# Nanobody substitutions against a G1 family glutamic endopeptidase

The target is a G1 family glutamic endopeptidase from the Terrabacteria group.

Target sequence: MTSTGTPFTSITGTWKVPAVSPTKTATYSSNWIGIDGFNNSSLIQTGTESDYYSRSAHYAVWWEILPAAETPITTMTVHPGDVMTASITRGVNSVWTITIADASTGQSSTTTHTYTGPLTSAEWIEEAPTIGGRVATLAHYGSATFDPGTANGITPGFTAADSGAMVQKGIQVSTPSVPDVEADGFNVAYGSTAPSAP

Starting nanobody, numbered sequentially along the chain: QVQLVESGGGLVQPGGRLRLSCAASGFTIRILAMQWYRQSPGTERELVAAIAMGSGPPDYGDSVKGRFTISRDNAKTTVYLEMNSLKPEDTATYYCSAETLFEEYWGRGTQVTVSS

Folding the sequences together gives this model.
């Protein structure tokens, strides 16, 4: 979602780590929340990976501030089905706090970093990440739920205009639902069929 | 309207050098990554070089590694391919591509010919 004049200074999100199905070649997916990066080159984000490579599924937790590469959070071990909560919040002197917690295990990580950006977008994303200068082939994650979320401490007020689907090689591979009745959650499914709202 | 426009192709002698440019315009969302591909008659399209517009090292096809360099200018939404030590085997149509969060886009290509 994009700003209408008020900068985004905080975002929260809740998602369940999707399980990924086996694939013949390596496939990757990420669930994350972030500020900026939609139509500019700044981005502060945190999330989980659900990937399939080397004949097994792999899951991880991370944060990232562009242009630096992502930083794995190795003190947390996440599993498919875990319920994640995350927040990214501006403090004083351009010092931001990234918190991500696994409600299923009780593990969490809180870090602080200097970040400066235009603060013009807030996003809740299921995507194929960029690896080796290319967007990776999307992992078969089934379905993912982002519910609930906030922007600047209040309901984001999601509309259909805030959503987008992913297409790879001419095939729609990821399809969001309409927002839920609270306008603070949505589902996203692998494939071209929209799932029901949460 | 989204466009990718390649330039800088042409005829060059073996051992020569060329610089290709690909300028992106009309995008309303961030480009995540850009790539150069090439295709010669009778072959499949092959990756030449790839670069993320955010972070991470570039990647290269095996046949060009050490001779070609991809770079970016985010302010101009443009990527470059510096081609050195050109060989007749490098003769191909060179295509630019760009990827966003939602889909990929392709340019029309520019011809590079390396002949003695």
């Amino acid at each position: 979602m994009t700003s209408t004049g008020t900068p985004f200074t905080s975002i929260t999100g809740t998602w369940k780590v999707p399980a990924v199905s086996p694939t013949k070649t390596a496939t990757y997916s990420s669930n994350w929340i972030g500020i900026d990066g939609f139509n500019n080159s700044s981005l502060i984000q945190t999330g989980t990976e659900s990937d399939y490579y080397s004949r097994s599924a792999h899951y991880a937790v991370w944060w990232e501030i562009l242009p630096a590469a992502e930083t794995p959070i190795t003190t947390m071990t996440v599993h498919p089905g875990d319920v994640m909560t995350a927040s990214i919040t501006r403090g004083v002197n351009s010092v931001w706090t990234i918190t991500i917690a696994d409600a299923s295990t009780g593990q969490s990580s809180t870090t602080t970093h200097t970040y400066t950006g235009p603060l013009t977008s807030a996003e809740w994303i299921e995507e194929a990440p960029t690896i080796g200068g290319r967007v990776a082939t999307l992992a078969h994650y089934g379905s993912a739920t982002f519910d609930p979320g906030t922007a600047n401490g209040i309901t984001p007020g999601f509309t259909a205009a805030d959503s987008g689907a992913m297409v790879q090689k001419g095939i729609q591979v990821s399809t969001p639902s309409v927002p839920d009745v609270e306008a603070d959650g949505f589902n996203v499914a692998y494939g071209s069929t929209a799932p029901s709202a949460p | 309207q989204v466009q990718l426009v390649e330039s800088g192709g042409g005829l060059v002698q073996p051992g020569g050098r060329l610089r290709l440019s690909c300028a992106a315009s009309g995008f309303t969302i961030r480009i995540l990554a850009m790539q150069w591909y090439r295709q010669s008659p009778g072959t499949e399209r092959e990756l030449v070089a790839a670069i993320a517009m955010g972070s991470g090292p570039p990647d290269y096809g095996d046949s060009v590694k050490g001779r070609f360099t991809i770079s970016r200018d985010n302010a101009k939404t443009t990527v470059y391919l510096e081609m050195n030590s050109l060989k007749p085997e490098d003769t191909a149509t060179y295509y630019c591509s760009a990827e966003t969060l939602f889909e990929e886009y392709w340019g029309r290509g520019t011809q590079v010919t390396v002949s003695s």

All structures and effects on binding are computed rather than measured, and reflect how a structure prediction model judges each interface.

## Step 1. Ala50Ser + Ile51Leu

In the binder's CDR2, Ala50 rests against target Gly133 and Arg134, while Ile51 grazes Gly133. The variant is predicted to bind far worse than the starting design, which remains the working design. The complex cannot be modelled reliably, so neither the added hydroxyl nor the shifted branching can be singled out.

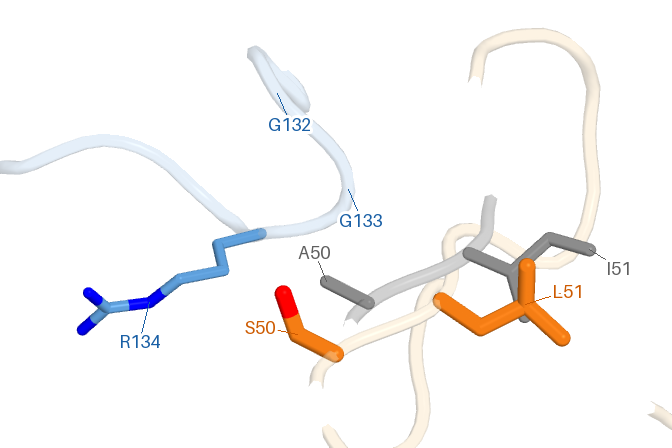
Ala50Ser + Ile51Leu near target Gly132, Gly133 and Arg134, with old side chains gray, new ones orange and target residues blue. Dashes in these pictures mark polar contacts in a single prediction; the description keeps to bonds found in a majority of the models.

## Step 2. Leu32Lys

Leu32 in CDR1 only brushes target Thr130 and Val135. The lysine variant outperforms in silico and becomes the working design. Lys32 forms a salt bridge with target Glu127, hydrogen-bonds to the Ala128 backbone and lies along Val135; binder Ser55 also meets target Ala69. Lysine probably suits the site because its amine reaches polar partners that leucine cannot use.

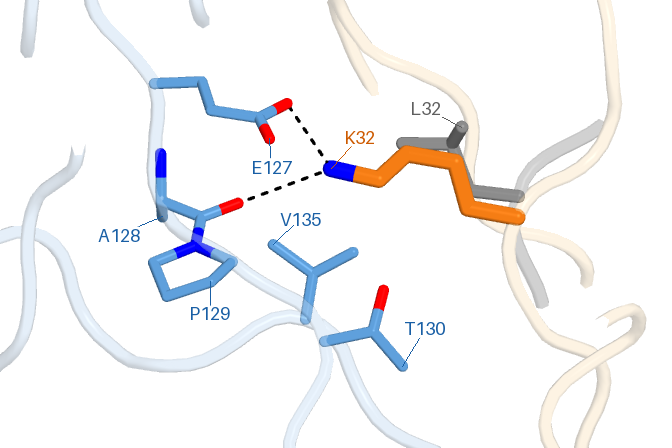
Leu32Lys with target Glu127, Ala128, Pro129, Thr130 and Val135.

## Step 3. Gln35Tyr

Gln35 in CDR1 hydrogen-bonds to the backbone of target Gly133 and leans on Arg134. Predicted affinity is essentially unchanged, and Gln35 stays. Tyr35 keeps the Arg134 contact but bonds to the Val135 backbone instead. Binder Ile51 and Ala52 gain backbone hydrogen bonds with Gly133, while Ala50 loses its contacts and Glu99 its bond to Val135. These changes appear to cancel.

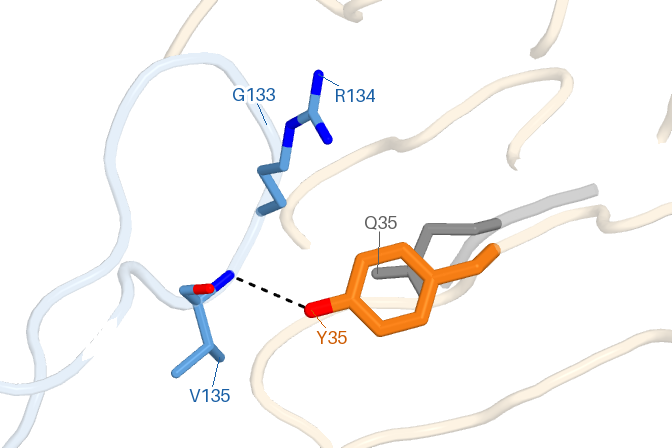
Gln35Tyr with target Gly133, Arg134 and Val135.

## Step 4. Glu99Val + Glu103Phe

In CDR3, Glu99 contacts target Val135 and hydrogen-bonds to its backbone, and Glu103 has marginal contact with target Val167. The variant is a much poorer predicted binder and is dropped. No dependable complex emerges. Swapping acidic side chains for hydrophobic ones may be the cause, but the two effects cannot be separated.

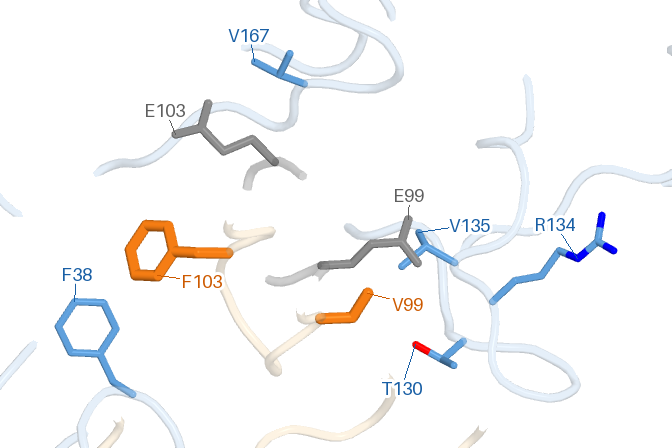
Glu99Val + Glu103Phe with target Phe38, Thr130, Arg134, Val135 and Val167.

## Step 5. Leu101Ile

Leu101 in CDR3 sits against target Ile125 and Glu127. The variant performs about equally in silico, so Leu101 remains. Isoleucine touches the same residues, suggesting that either branched hydrophobic shape fits.

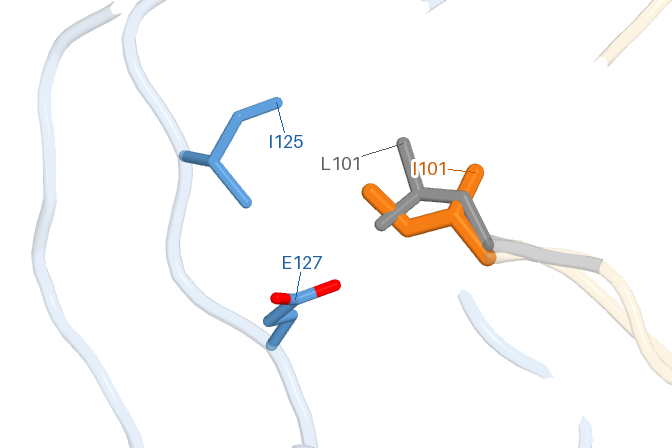
Leu101Ile with target Ile125 and Glu127.

## Step 6. Gln35Asn

Binder Gln35 engages the target's Gly133 backbone and Arg134. With asparagine, predicted affinity is lower, and the substitution is discarded. Asn35 scarcely reaches either residue, although binder Tyr37 gains a hydrogen bond to Arg134. The amide is probably held on too short a side chain to keep its backbone bond.

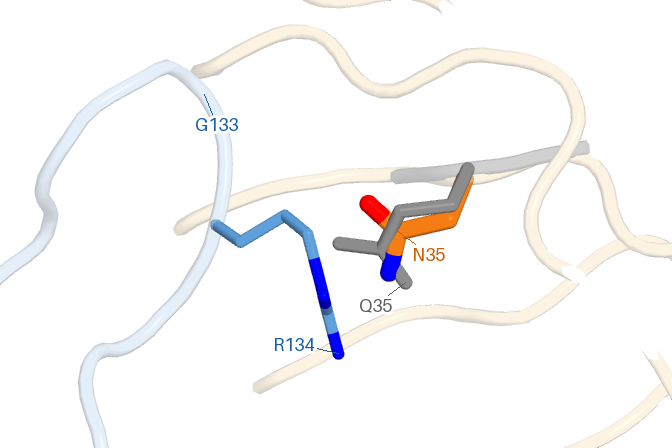
Gln35Asn with target Gly133 and Arg134.

## Step 7. Glu99Leu

Here binder Glu99, which touches target Val135 and bonds to its backbone, is replaced alone. The variant underperforms by a wide margin in silico and is not kept. Its placement on the target is uncertain. Because step 3 loses the same hydrogen bond at no net cost, glutamate's charge or polarity may matter more than that bond.

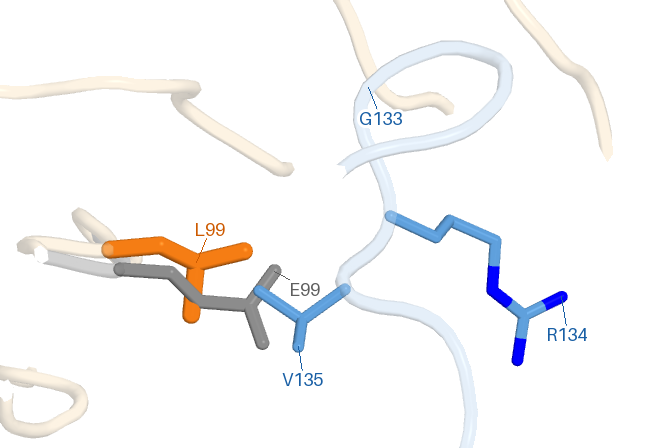
Glu99Leu with target Gly133, Arg134 and Val135.

## Step 8. Leu101Arg

Binder Leu101 offers a nonpolar surface to target Ile125 and Glu127. The arginine variant is predicted to bind much worse, and leucine stays. Arg101 keeps both contacts, reaches target Trp32 and forms a salt bridge with Glu127, but binder Phe102 loses target Phe38. The long, charged side chain may disturb neighbouring packing at a cost that outweighs the salt bridge.

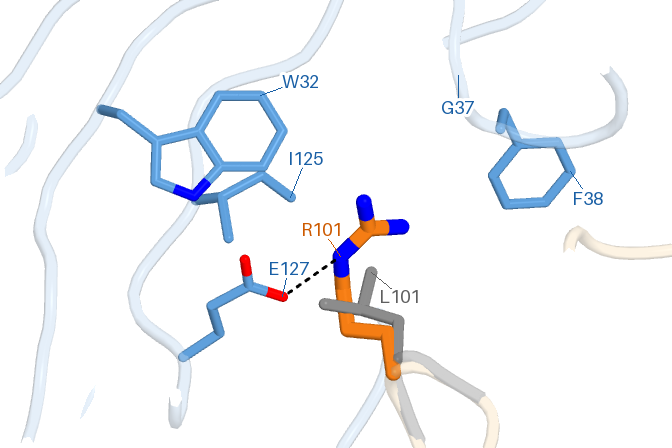
Leu101Arg with target Trp32, Gly37, Phe38, Ile125 and Glu127.

## Step 9. Arg30His + Gln35Glu

Arg30 in CDR1 lies against target Gly37, hydrogen-bonds to its backbone and pairs backbone to backbone with Phe38. Binder Gln35 contacts target Gly133 and Arg134. Predicted affinity falls sharply, and the pair is rejected. His30 keeps the Phe38 bond but trades Gly37 for a bond to the Asn40 backbone and contact with Asn40 and Ser41. Glu35 retains only Arg134. Either change could be responsible.

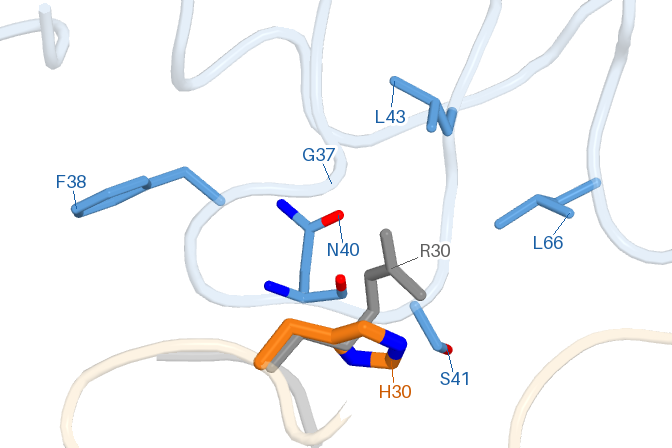
Arg30His with target Gly37, Phe38, Asn40, Ser41, Leu43 and Leu66.

## Step 10. Arg30Ala

This substitution truncates binder Arg30, the partner of target Gly37 and Phe38. The result is a far poorer predicted binder, so arginine is retained. The model finds no convincing arrangement. Alanine could still offer a backbone bond to Phe38, so the loss probably reflects arginine's side chain and its hold on Gly37.

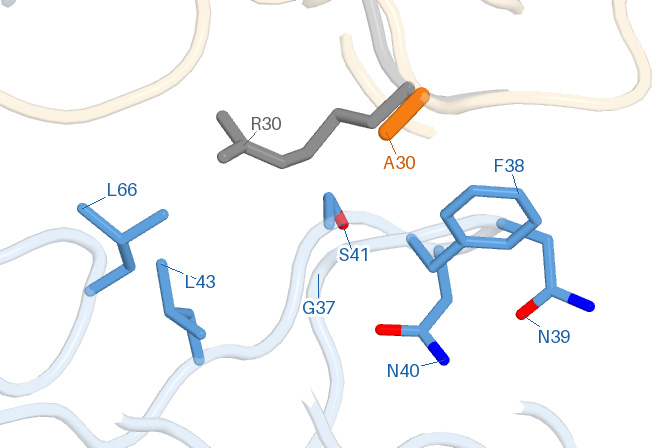
Arg30Ala with target Gly37, Phe38, Asn39, Asn40, Ser41, Leu43 and Leu66.

## Step 11. Leu101Asn

Binder Leu101, resting on target Ile125 and Glu127, becomes a small amide. The variant underperforms heavily in silico and is set aside. Asn101 loses Ile125 and only skims target Glu127 and Met166. Together with steps 5 and 8, this suggests a need for a medium-sized hydrophobic side chain.

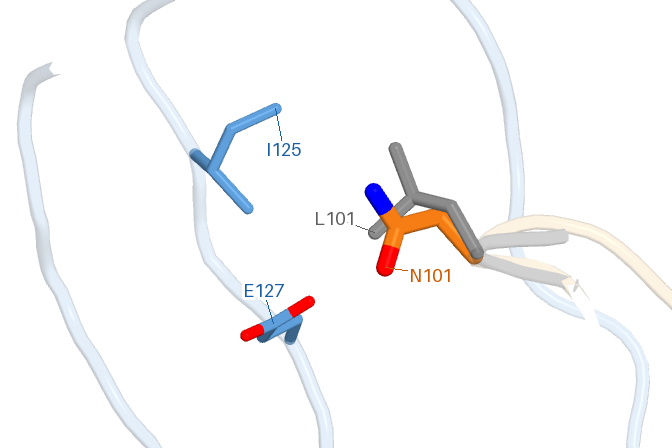
Leu101Asn with target Ile125 and Glu127.

## Step 12. Asp59Glu

Asp59 in CDR2 touches target Gly132. The glutamate variant is predicted to bind better and becomes the working design. Glu59 keeps the same charge and the same contact, while binder Arg30 loses its close packing with target Gly37. The contacts do not explain the gain.

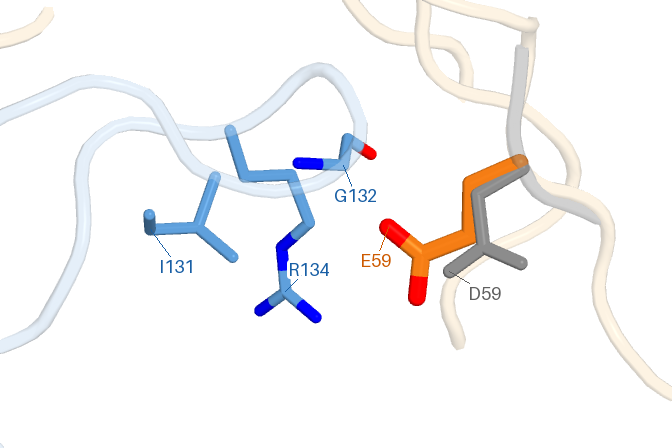
Asp59Glu with target Ile131, Gly132 and Arg134.

## Step 13. Gln35Tyr + Leu101Ile

Binder Gln35 contacts target Gly133 and Arg134, and Leu101 contacts target Ile125 and Glu127. Predicted affinity is higher with the pair, and both substitutions enter the working design. Tyr35 lies against Arg134 and bonds to the Val135 backbone, while Ile101 preserves leucine's contacts. Binder Ile51 and Ala52 gain backbone bonds with Gly133 as Leu47 and Ala50 lose contact with that loop. Each substitution is neutral alone before Glu59 is present, so the gain may depend on their combination or on Glu59.

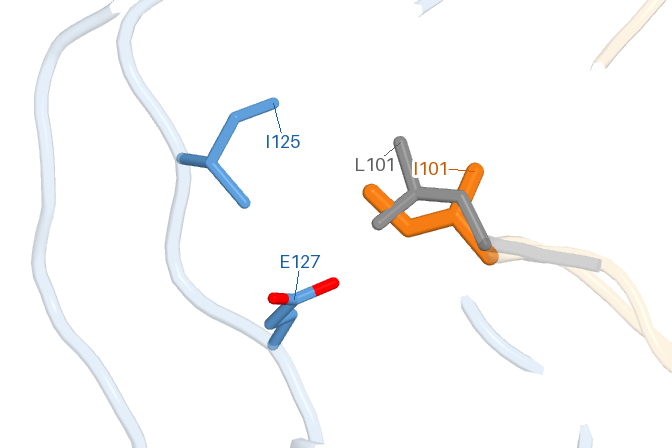
Leu101Ile with target Ile125 and Glu127.

## Step 14. Tyr35Glu

Binder Tyr35 engages target Arg134 and the Val135 backbone. The glutamate variant is predicted to bind far worse, and tyrosine stays. Glu35 touches Arg134 without a salt bridge and lacks the backbone bond. Binder Leu47 and Ala50 regain their contacts, but Ala52 loses its packing with target Gly133, and Pro57 its contacts with Gly132 and Gly133. The position seems to need a neutral side chain long enough to bond to this loop's backbone.

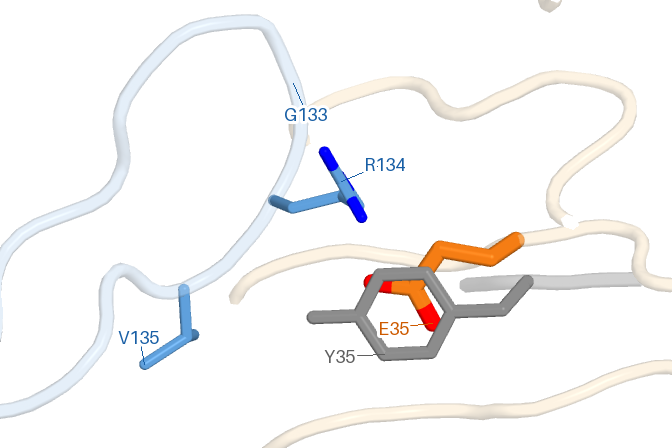
Tyr35Glu with target Gly133, Arg134 and Val135.

## Step 15. Phe102Tyr

Phe102 in CDR3 nestles against target Phe38 and Gly164 and shares a backbone hydrogen bond with Val167. Predicted affinity is much lower with tyrosine, so Phe102 is kept. Tyr102 makes the same contacts, which leaves the drop unexplained, although partly burying a hydroxyl could be costly.

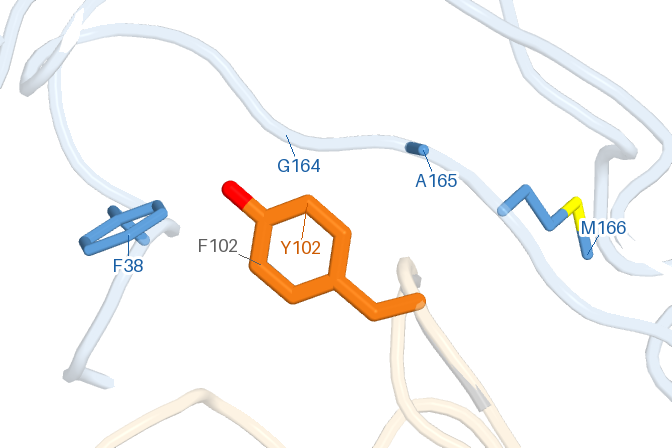
Phe102Tyr with target Phe38, Gly164, Ala165 and Met166.

## Final design

The best design comes from step 13 and carries Leu32Lys + Gln35Tyr + Asp59Glu + Leu101Ile. It is predicted to bind far better than the starting nanobody, with a confidently modelled interface.

Final sequence: QVQLVESGGGLVQPGGRLRLSCAASGFTIRIKAMYWYRQSPGTERELVAAIAMGSGPPEYGDSVKGRFTISRDNAKTTVYLEMNSLKPEDTATYYCSAETIFEEYWGRGTQVTVSS

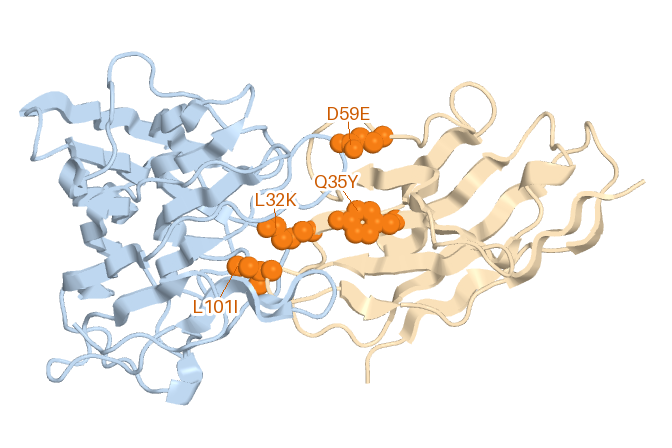
The final complex, with the target pale blue, the binder pale orange and side chains that differ from the start as orange spheres.

## What the target wants from a binder

In CDR1, the predictions favor Arg30 at the backbone of target Gly37, beside binder Ile29 on target Phe38, and Lys32 paired with target Glu127. Position 35 suits a long, neutral hydrogen-bonding side chain, tyrosine or glutamine.

CDR2 holds the target's Gly132–Arg134 loop largely through backbone bonds from Ile51, Ala52 and Pro57. Glutamate is preferred to aspartate at position 59, and in the final model it bonds to the Gly133 backbone and contacts Arg134. In CDR3, the predictions favor Glu99 beside target Val135, leucine or isoleucine at 101 against target Ile125, and Phe102 against target Phe38 and Gly164.

The predictions argue against truncating Arg30, placing a short or acidic residue at 35, making 99 hydrophobic, making 101 polar or charged, adding a hydroxyl at 102, and combining Ser50 with Leu51.